# Mutations in a nanobody directed at DNA gyrase subunit A

Target, gammaproteobacterial DNA gyrase subunit A: MHWLKVYELPMASRTARGKPIINLLPLEKEEVINAILPVSEFNDEQFVFMVTSSGTCKKTSLTNFARPRKGGIIAIELRDGDKLVGVEITSGEHDIMLFSANGKSIRFKESDVRAVGRTAIGVRGIKLTDDEVVSLIVAEQDSPILTATEKGYGKRTALDEYRSQARGGSGVISIKTSDRNGKVVGAIQVTDEDEMMLISNKGTLVRARAVDVSIIGRNTQGVTLINIAKGEKLVSVAKIAETEEEDAEGEEQASEE

Starting nanobody: QVQLVESGGGLVQAGGSLRLSCAASGFTSSIFAMAWFRRAPGKEREFVAAIILIGGIAYYADSVKGRFTISRDHAKNTVSLQMNSLRPEDTAVYYCAAFAASRSNVFKPNGMDYWGQGTRVTVSA

Here is the predicted structure of the unmutated complex.
Amino acid sequence: MHWLKVYELPMASRTARGKPIINLLPLEKEEVINAILPVSEFNDEQFVFMVTSSGTCKKTSLTNFARPRKGGIIAIELRDGDKLVGVEITSGEHDIMLFSANGKSIRFKESDVRAVGRTAIGVRGIKLTDDEVVSLIVAEQDSPILTATEKGYGKRTALDEYRSQARGGSGVISIKTSDRNGKVVGAIQVTDEDEMMLISNKGTLVRARAVDVSIIGRNTQGVTLINIAKGEKLVSVAKIAETEEEDAEGEEQASEE
Amino acid sequence: QVQLVESGGGLVQAGGSLRLSCAASGFTSSIFAMAWFRRAPGKEREFVAAIILIGGIAYYADSVKGRFTISRDHAKNTVSLQMNSLRPEDTAVYYCAAFAASRSNVFKPNGMDYWGQGTRVTVSA
Repeated sequence: MHWLKVYELPMASRTARGKPIINLLPLEKEEVINAILPVSEFNDEQFVFMVTSSGTCKKTSLTNFARPRKGGIIAIELRDGDKLVGVEITSGEHDIMLFSANGKSIRFKESDVRAVGRTAIGVRGIKLTDDEVVSLIVAEQDSPILTATEKGYGKRTALDEYRSQARGGSGVISIKTSDRNGKVVGAIQVTDEDEMMLISNKGTLVRARAVDVSIIGRNTQGVTLINIAKGEKLVSVAKIAETEEEDAEGEEQASEE
Repeated sequence: QVQLVESGGGLVQAGGSLRLSCAASGFTSSIFAMAWFRRAPGKEREFVAAIILIGGIAYYADSVKGRFTISRDHAKNTVSLQMNSLRPEDTAVYYCAAFAASRSNVFKPNGMDYWGQGTRVTVSA
């Protein structure tokens, strides 16, 4: 059994340039930071939604984290071999989608997960056999889901192909997996304006536009997203955050001049 | 203007530890990865470690795995290299590098867009 804790960063932490975050928190020796979420205000209308690789989901009111202790606050307990896959601050009003390595997905209402205290175990989000959750999506907009696989295949699929269903079932196919395309490495919700980074185990980084990825059905293997070398595989897909004009030095500076 | 400034180099005895830092300015939101390379006397630059800034995936050369740790400092635009169990063969000038282009490989020096001036690390027997 392992615990994940929530800490509040000191107010001066961003002005303490160059200091490692571990020096600012009383972490136990083997603790690592899994996520940092900005919170501007605590209220009882927002939640911290968490999902593990085994498919367990937990939702806790954001206010349960408003009074951190110096030693941290337990957010979730993990069994051996399980790991935190996704953490989101949610309104409770949108559908939750989980995606597995073997190409399964489930979509259910967030209201099907009762808010519980910080020490509660949580509930099954998706039933898995020899599989693991790789992505959590909170479907806040009506835009396609991009799925990518180890061998460089992928696709977009319209959100409405993912029908809402009861929480905790076996789900539906999100992408057909095989030796050709490999396991799913991630799923993200994208608009035509979004870009993403495809990342390989051999250090290859490729920036790609979501609009260039074909929109096709769930029960397909996908199309080639990128050509990767033999023995190389994708390990991650991540949506590129949009930059503000005054803070950007790379692409936006070049375009402004 | 993009700038990378290394610090933390110095002289240390074998078995000791050292922490390098790289401060980046002028390009926070357009950098996708940062890396450490090193050049020993008479040798070419070689890859040491890299971190992907979106997602935090880290890569290490086989010669430093288990001894070195690369991390991003949330006091923005700083990447650190914690070097433990140092050996004389780790003696080199250590360079911070950054990737901002649309396609590259973080293990290769010619895949990096920006370089720091380097900081010297000497490990005595």

The site centred on two target strand segments, M197 to S200 and G203 to R207, joined by a loop at N201 and K202. The binder's CDR3 ran alongside the second segment, where S102, S104 and V106 formed backbone hydrogen bonds with target R207, L205 and G203, respectively. Binder F32, I52, I54 and F99 covered a hydrophobic patch that included target M197, I199 and L205, while the framework met target K19 to I21.

All structures and binding outcomes were computed rather than measured. Numbering is sequential along each chain, and "the parent" means the best design up to that point.

## 1. F to E at position 107

With F to E at position 107, in CDR3, predicted affinity rose, and this design became the parent. F107 had packed against target K202 and G203, whereas E107 only grazed K202. The binder shifted, its R19 gaining a hydrogen bond to the target G18 backbone and its Y59 leaving target N201. A flexible polar side chain may suit this loop better than an aromatic ring.

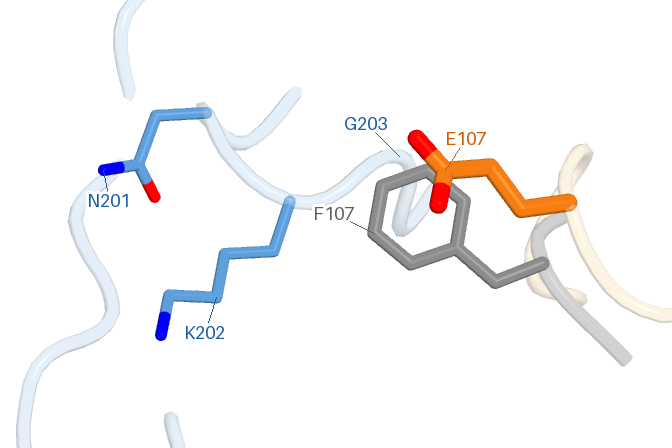
F (gray) to E (orange) at position 107, with target N201, K202 and G203 (blue). Throughout, dashed lines are the polar contacts of just the one model drawn; a bond that most other predictions lack is treated as absent in the text.

## 2. S to Y at position 30 and R to I at position 103

With S to Y at position 30 (CDR1) and R to I at position 103 (CDR3), modelled binding came out far weaker than for the parent. S30 had brushed target T243, and R103 had rested on target V206. The variant could not be placed reliably, and this design alone could not apportion the loss.

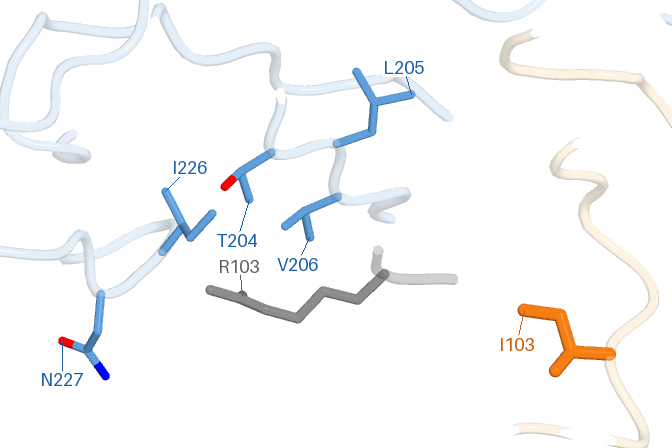
R to I at position 103, overlaid on the parent's pose, with target T204 to V206, I226 and N227.

## 3. R to I at position 103

For R to I at position 103 alone, binding was expected to be weaker than the parent's. Arginine had packed against target V206, but isoleucine only skimmed L205 and V206, perhaps because it is shorter. As the binder moved, Y59 regained target N201, but R19 lost target G18 and P20, and F32 lost target R207. The milder decline suggested that Y30 had added to the loss in design 2.

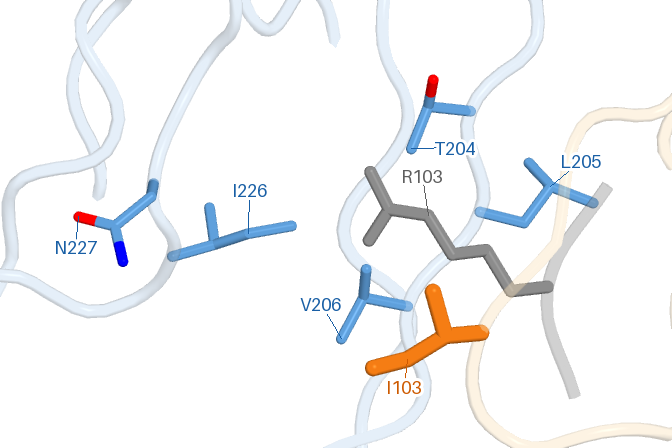
R to I at position 103, with target T204 to V206, I226 and N227.

## 4. A to Q at position 101

The variant with A to Q at position 101 was predicted to associate about as readily as the parent, which was retained. Neither residue at this CDR3 position made a lasting target contact, which probably explained the tolerance. The pose shifted, with binder Y59 and K76 meeting target N201 and G18, respectively, and binder R19 leaving G18 and P20.

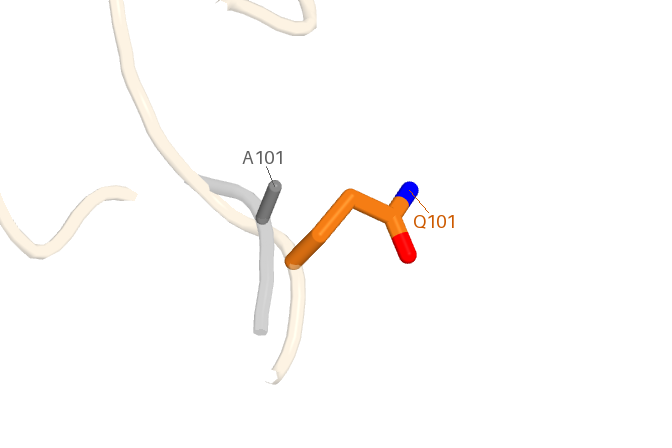
A to Q at position 101, with no target residue near enough to draw.

## 5. S to G at position 102

With S to G at position 102, computed affinity stayed about where it was, and the mutation was not kept. Glycine preserved the backbone hydrogen bond to target R207, although the binder moved and R19 lost its bond to target G18. This CDR3 position appeared to contribute through its main chain.

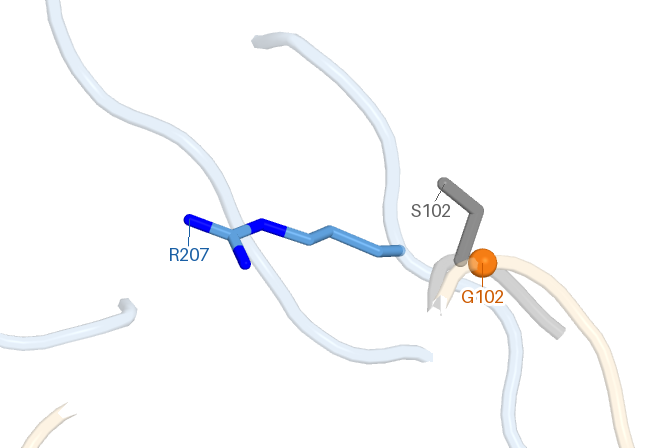
S to G at position 102, with target R207.

## 6. S to L at position 29

With S to L at position 29, in CDR1, predicted binding came out weaker than for the parent. Serine had lightly touched target T243, while leucine found no consistent partner. So small a change in contacts did not readily explain the decline.

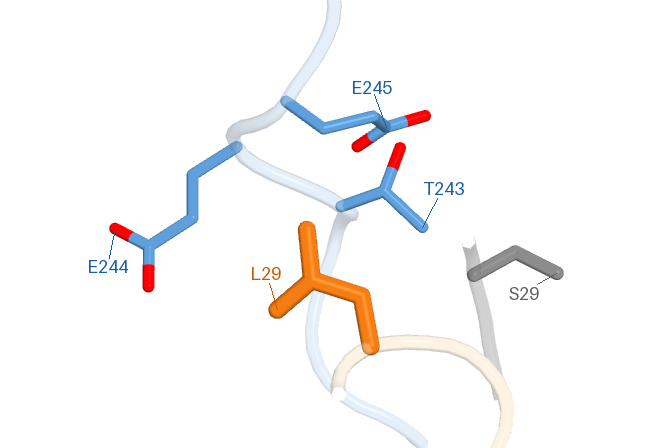
S to L at position 29, the parent overlaid on the new pose, with target T243, E244 and E245.

## 7. S to L at position 104

For S to L at position 104, binding was expected to be far weaker than the parent's. S104 had bonded to the target L205 backbone in the middle of the CDR3 pairing, and the variant had no dependable pose. A bulky side chain may hinder the close approach of the two backbones.

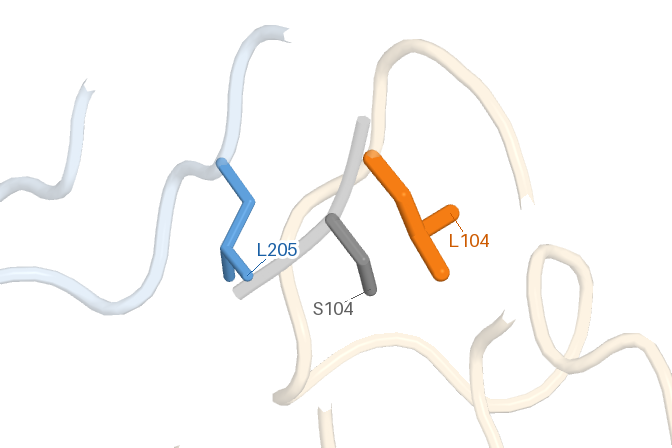
S to L at position 104, with target L205.

## 8. E to R at position 107

The variant with E to R at position 107 was predicted to associate more readily than the parent and replaced it. Where glutamate had grazed target K202, arginine hydrogen-bonded to that residue's backbone. Binder Y59 also gained packing against target N201 and K202, and binder H74 against target I36. Since arginine was favored beside a lysine, its reach and ability to donate hydrogen bonds probably mattered more than charge pairing.

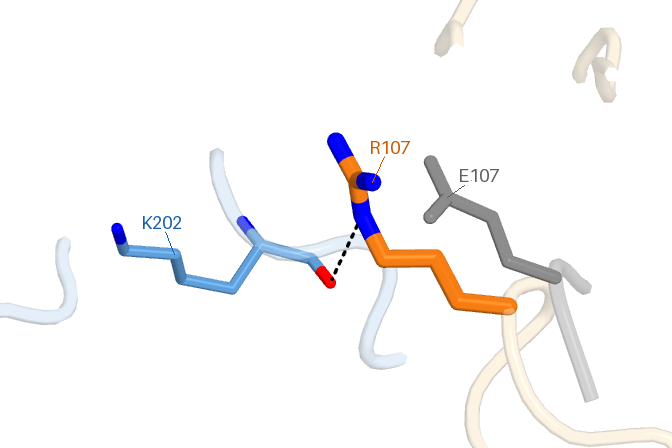
E to R at position 107, with target K202.

## 9. R to Y at position 107

With R to Y at position 107, predicted affinity fell sharply. The hydrogen bond to target K202 disappeared, and tyrosine made no stable contact of its own. In the shifted pose, binder F99 reached target M197, but Y59 lost target N201 and K202. As with phenylalanine, a rigid ring seemed poorly suited to this loop.

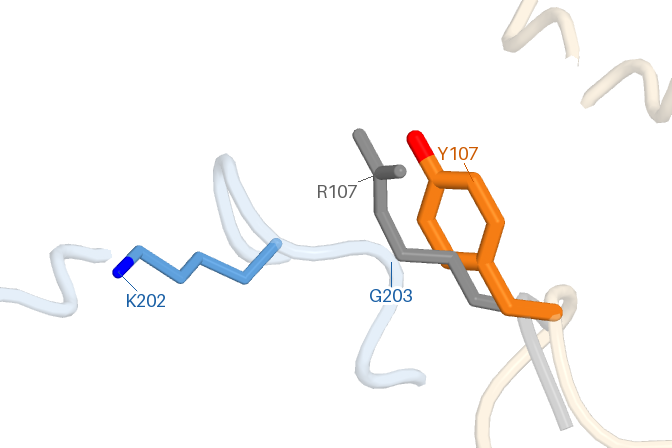
R to Y at position 107, with target K202 and G203.

## 10. F to V at position 32 and V to F at position 106

With F to V at position 32 (CDR1) and V to F at position 106 (CDR3), computed binding came out far weaker than for the parent. F32 had lain against target M197, R207 and I240, and V106 against target G203 and L205. No trustworthy pose emerged, and either mutation could have been responsible.

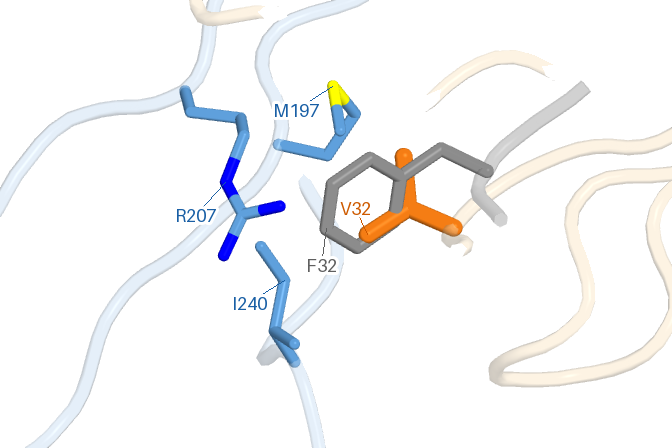
F to V at position 32, with target M197, R207 and I240.

## 11. V to F at position 106

For V to F at position 106 alone, binding was expected to be far weaker than the parent's, again without a reliable pose. Valine had fitted against target G203 and L205 while bonding to the G203 backbone, in a space probably too tight for a ring. This mutation could account for design 10, leaving the effect of V32 unknown.

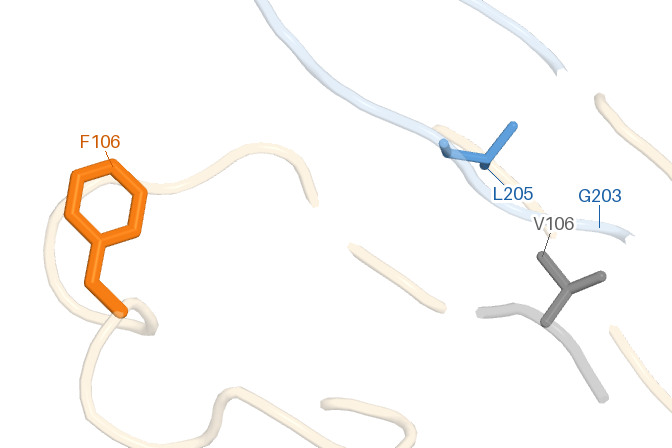
V to F at position 106, overlaid on the parent's pose, with target G203 and L205.

## 12. S to L at position 104 and N to L at position 105

The variant with S to L at position 104 and N to L at position 105 was predicted to associate far less readily than the parent, and its placement was uncertain. S104 had paired with target L205, and N105 had hydrogen-bonded to target T204 and the K202 backbone. A leucine side chain cannot form hydrogen bonds, but L104 had already been costly alone, so the role of L105 remained unresolved.

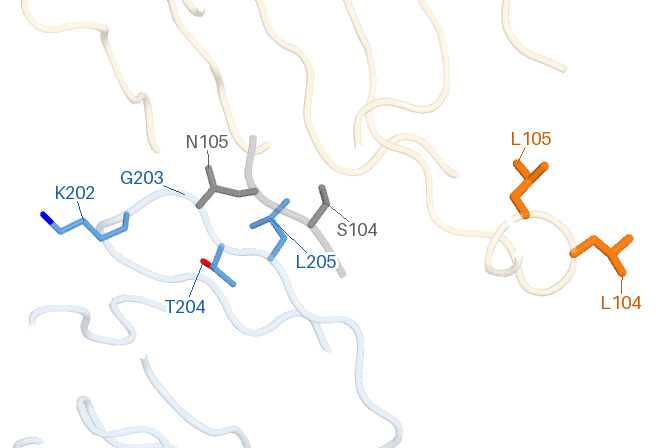
S to L at position 104 and N to L at position 105, overlaid on the parent's pose, with target K202 to L205.

## 13. S to I at position 104

With S to I at position 104, modelled affinity fell. Isoleucine kept the backbone bond to target L205, but neighbouring binder N105 no longer packed against target G203. Bulk again appeared unfavorable here, although the contacts did not show why isoleucine was less disruptive than leucine.

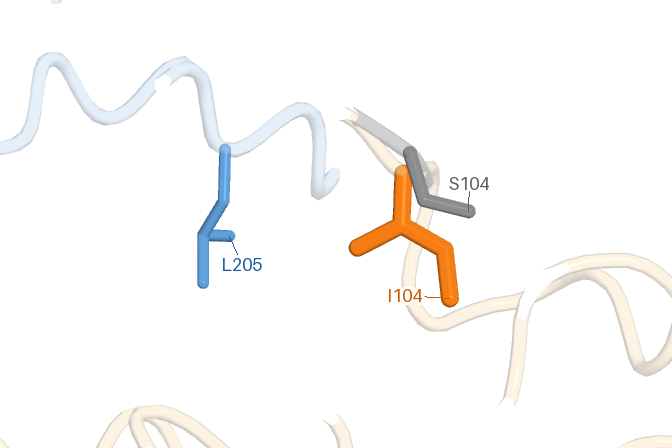
S to I at position 104, with target L205.

## 14. F to L at position 32 and S to G at position 104

With F to L at position 32 and S to G at position 104, predicted binding came out stronger than for the parent, and both mutations were carried forward. L32 kept target M197 but gave up R207 and I240, while G104 maintained the backbone bond to target L205. The binder shifted, bringing its I54 onto target M197 and its I57 onto target I199. Smaller residues may have let CDR2 settle against the hydrophobic patch, but neither mutation was tested alone.

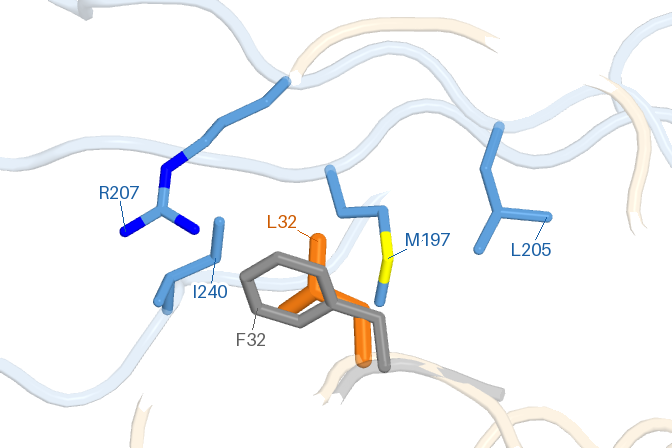
F to L at position 32, with target M197, L205, R207 and I240.

## 15. A to I at position 33 and Y to Q at position 59

For A to I at position 33 (CDR1) with Y to Q at position 59 (CDR2), binding was expected to be far weaker than the parent's. A33 had just reached target L205, while Y59 had bonded to the target S200 backbone and lain across N201 to G203. The variant yielded no credible pose. Crowding near L205, loss of the ring, or both could have contributed.

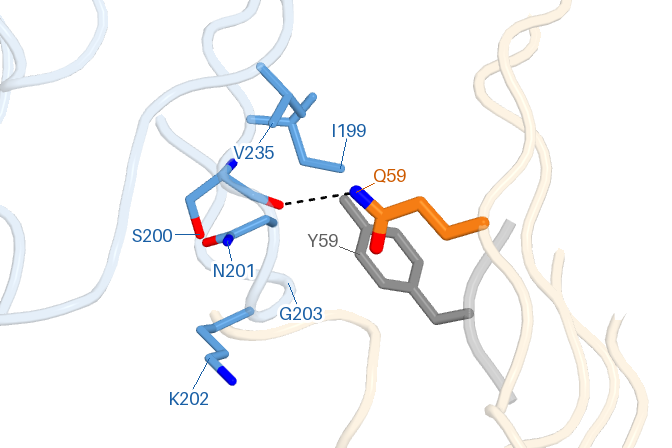
Y to Q at position 59, with target I199 to G203 and V235.

## The best design and what the target favored

Design 14 ranked highest overall: QVQLVESGGGLVQAGGSLRLSCAASGFTSSILAMAWFRRAPGKEREFVAAIILIGGIAYYADSVKGRFTISRDHAKNTVSLQMNSLRPEDTAVYYCAAFAASRGNVRKPNGMDYWGQGTRVTVSA

It differed from the start by L32, G104 and R107, had a confidently modelled interface, and was predicted to bind far more strongly.

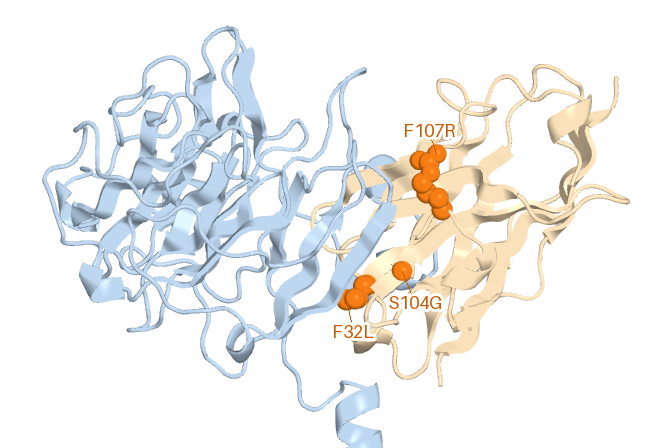
The final complex, with the target pale blue, the binder pale orange and side chains that differ from the start as orange spheres.

The predictions favored a binder whose positions 102, 104 and 106 paired backbone to backbone with the target's G203 to R207 strand. Along that stretch they favored serine or glycine at 102 and 104, a long arginine at 103 and a compact valine at 106. Arginine did best at 107, and N105 supplied a hydrogen bond to the target K202 backbone. Hydrophobic binder residues at 32, 52, 54, 57 and 99 covered target M197, I199 and L205, with Y59 spanning the adjoining loop.

The predictions argued against bulky side chains at binder position 104, aromatic rings at 106 or 107, isoleucine at 103 and leucine at 29. Replacing N105 or Y59 also looked risky, although each was changed only alongside another mutation.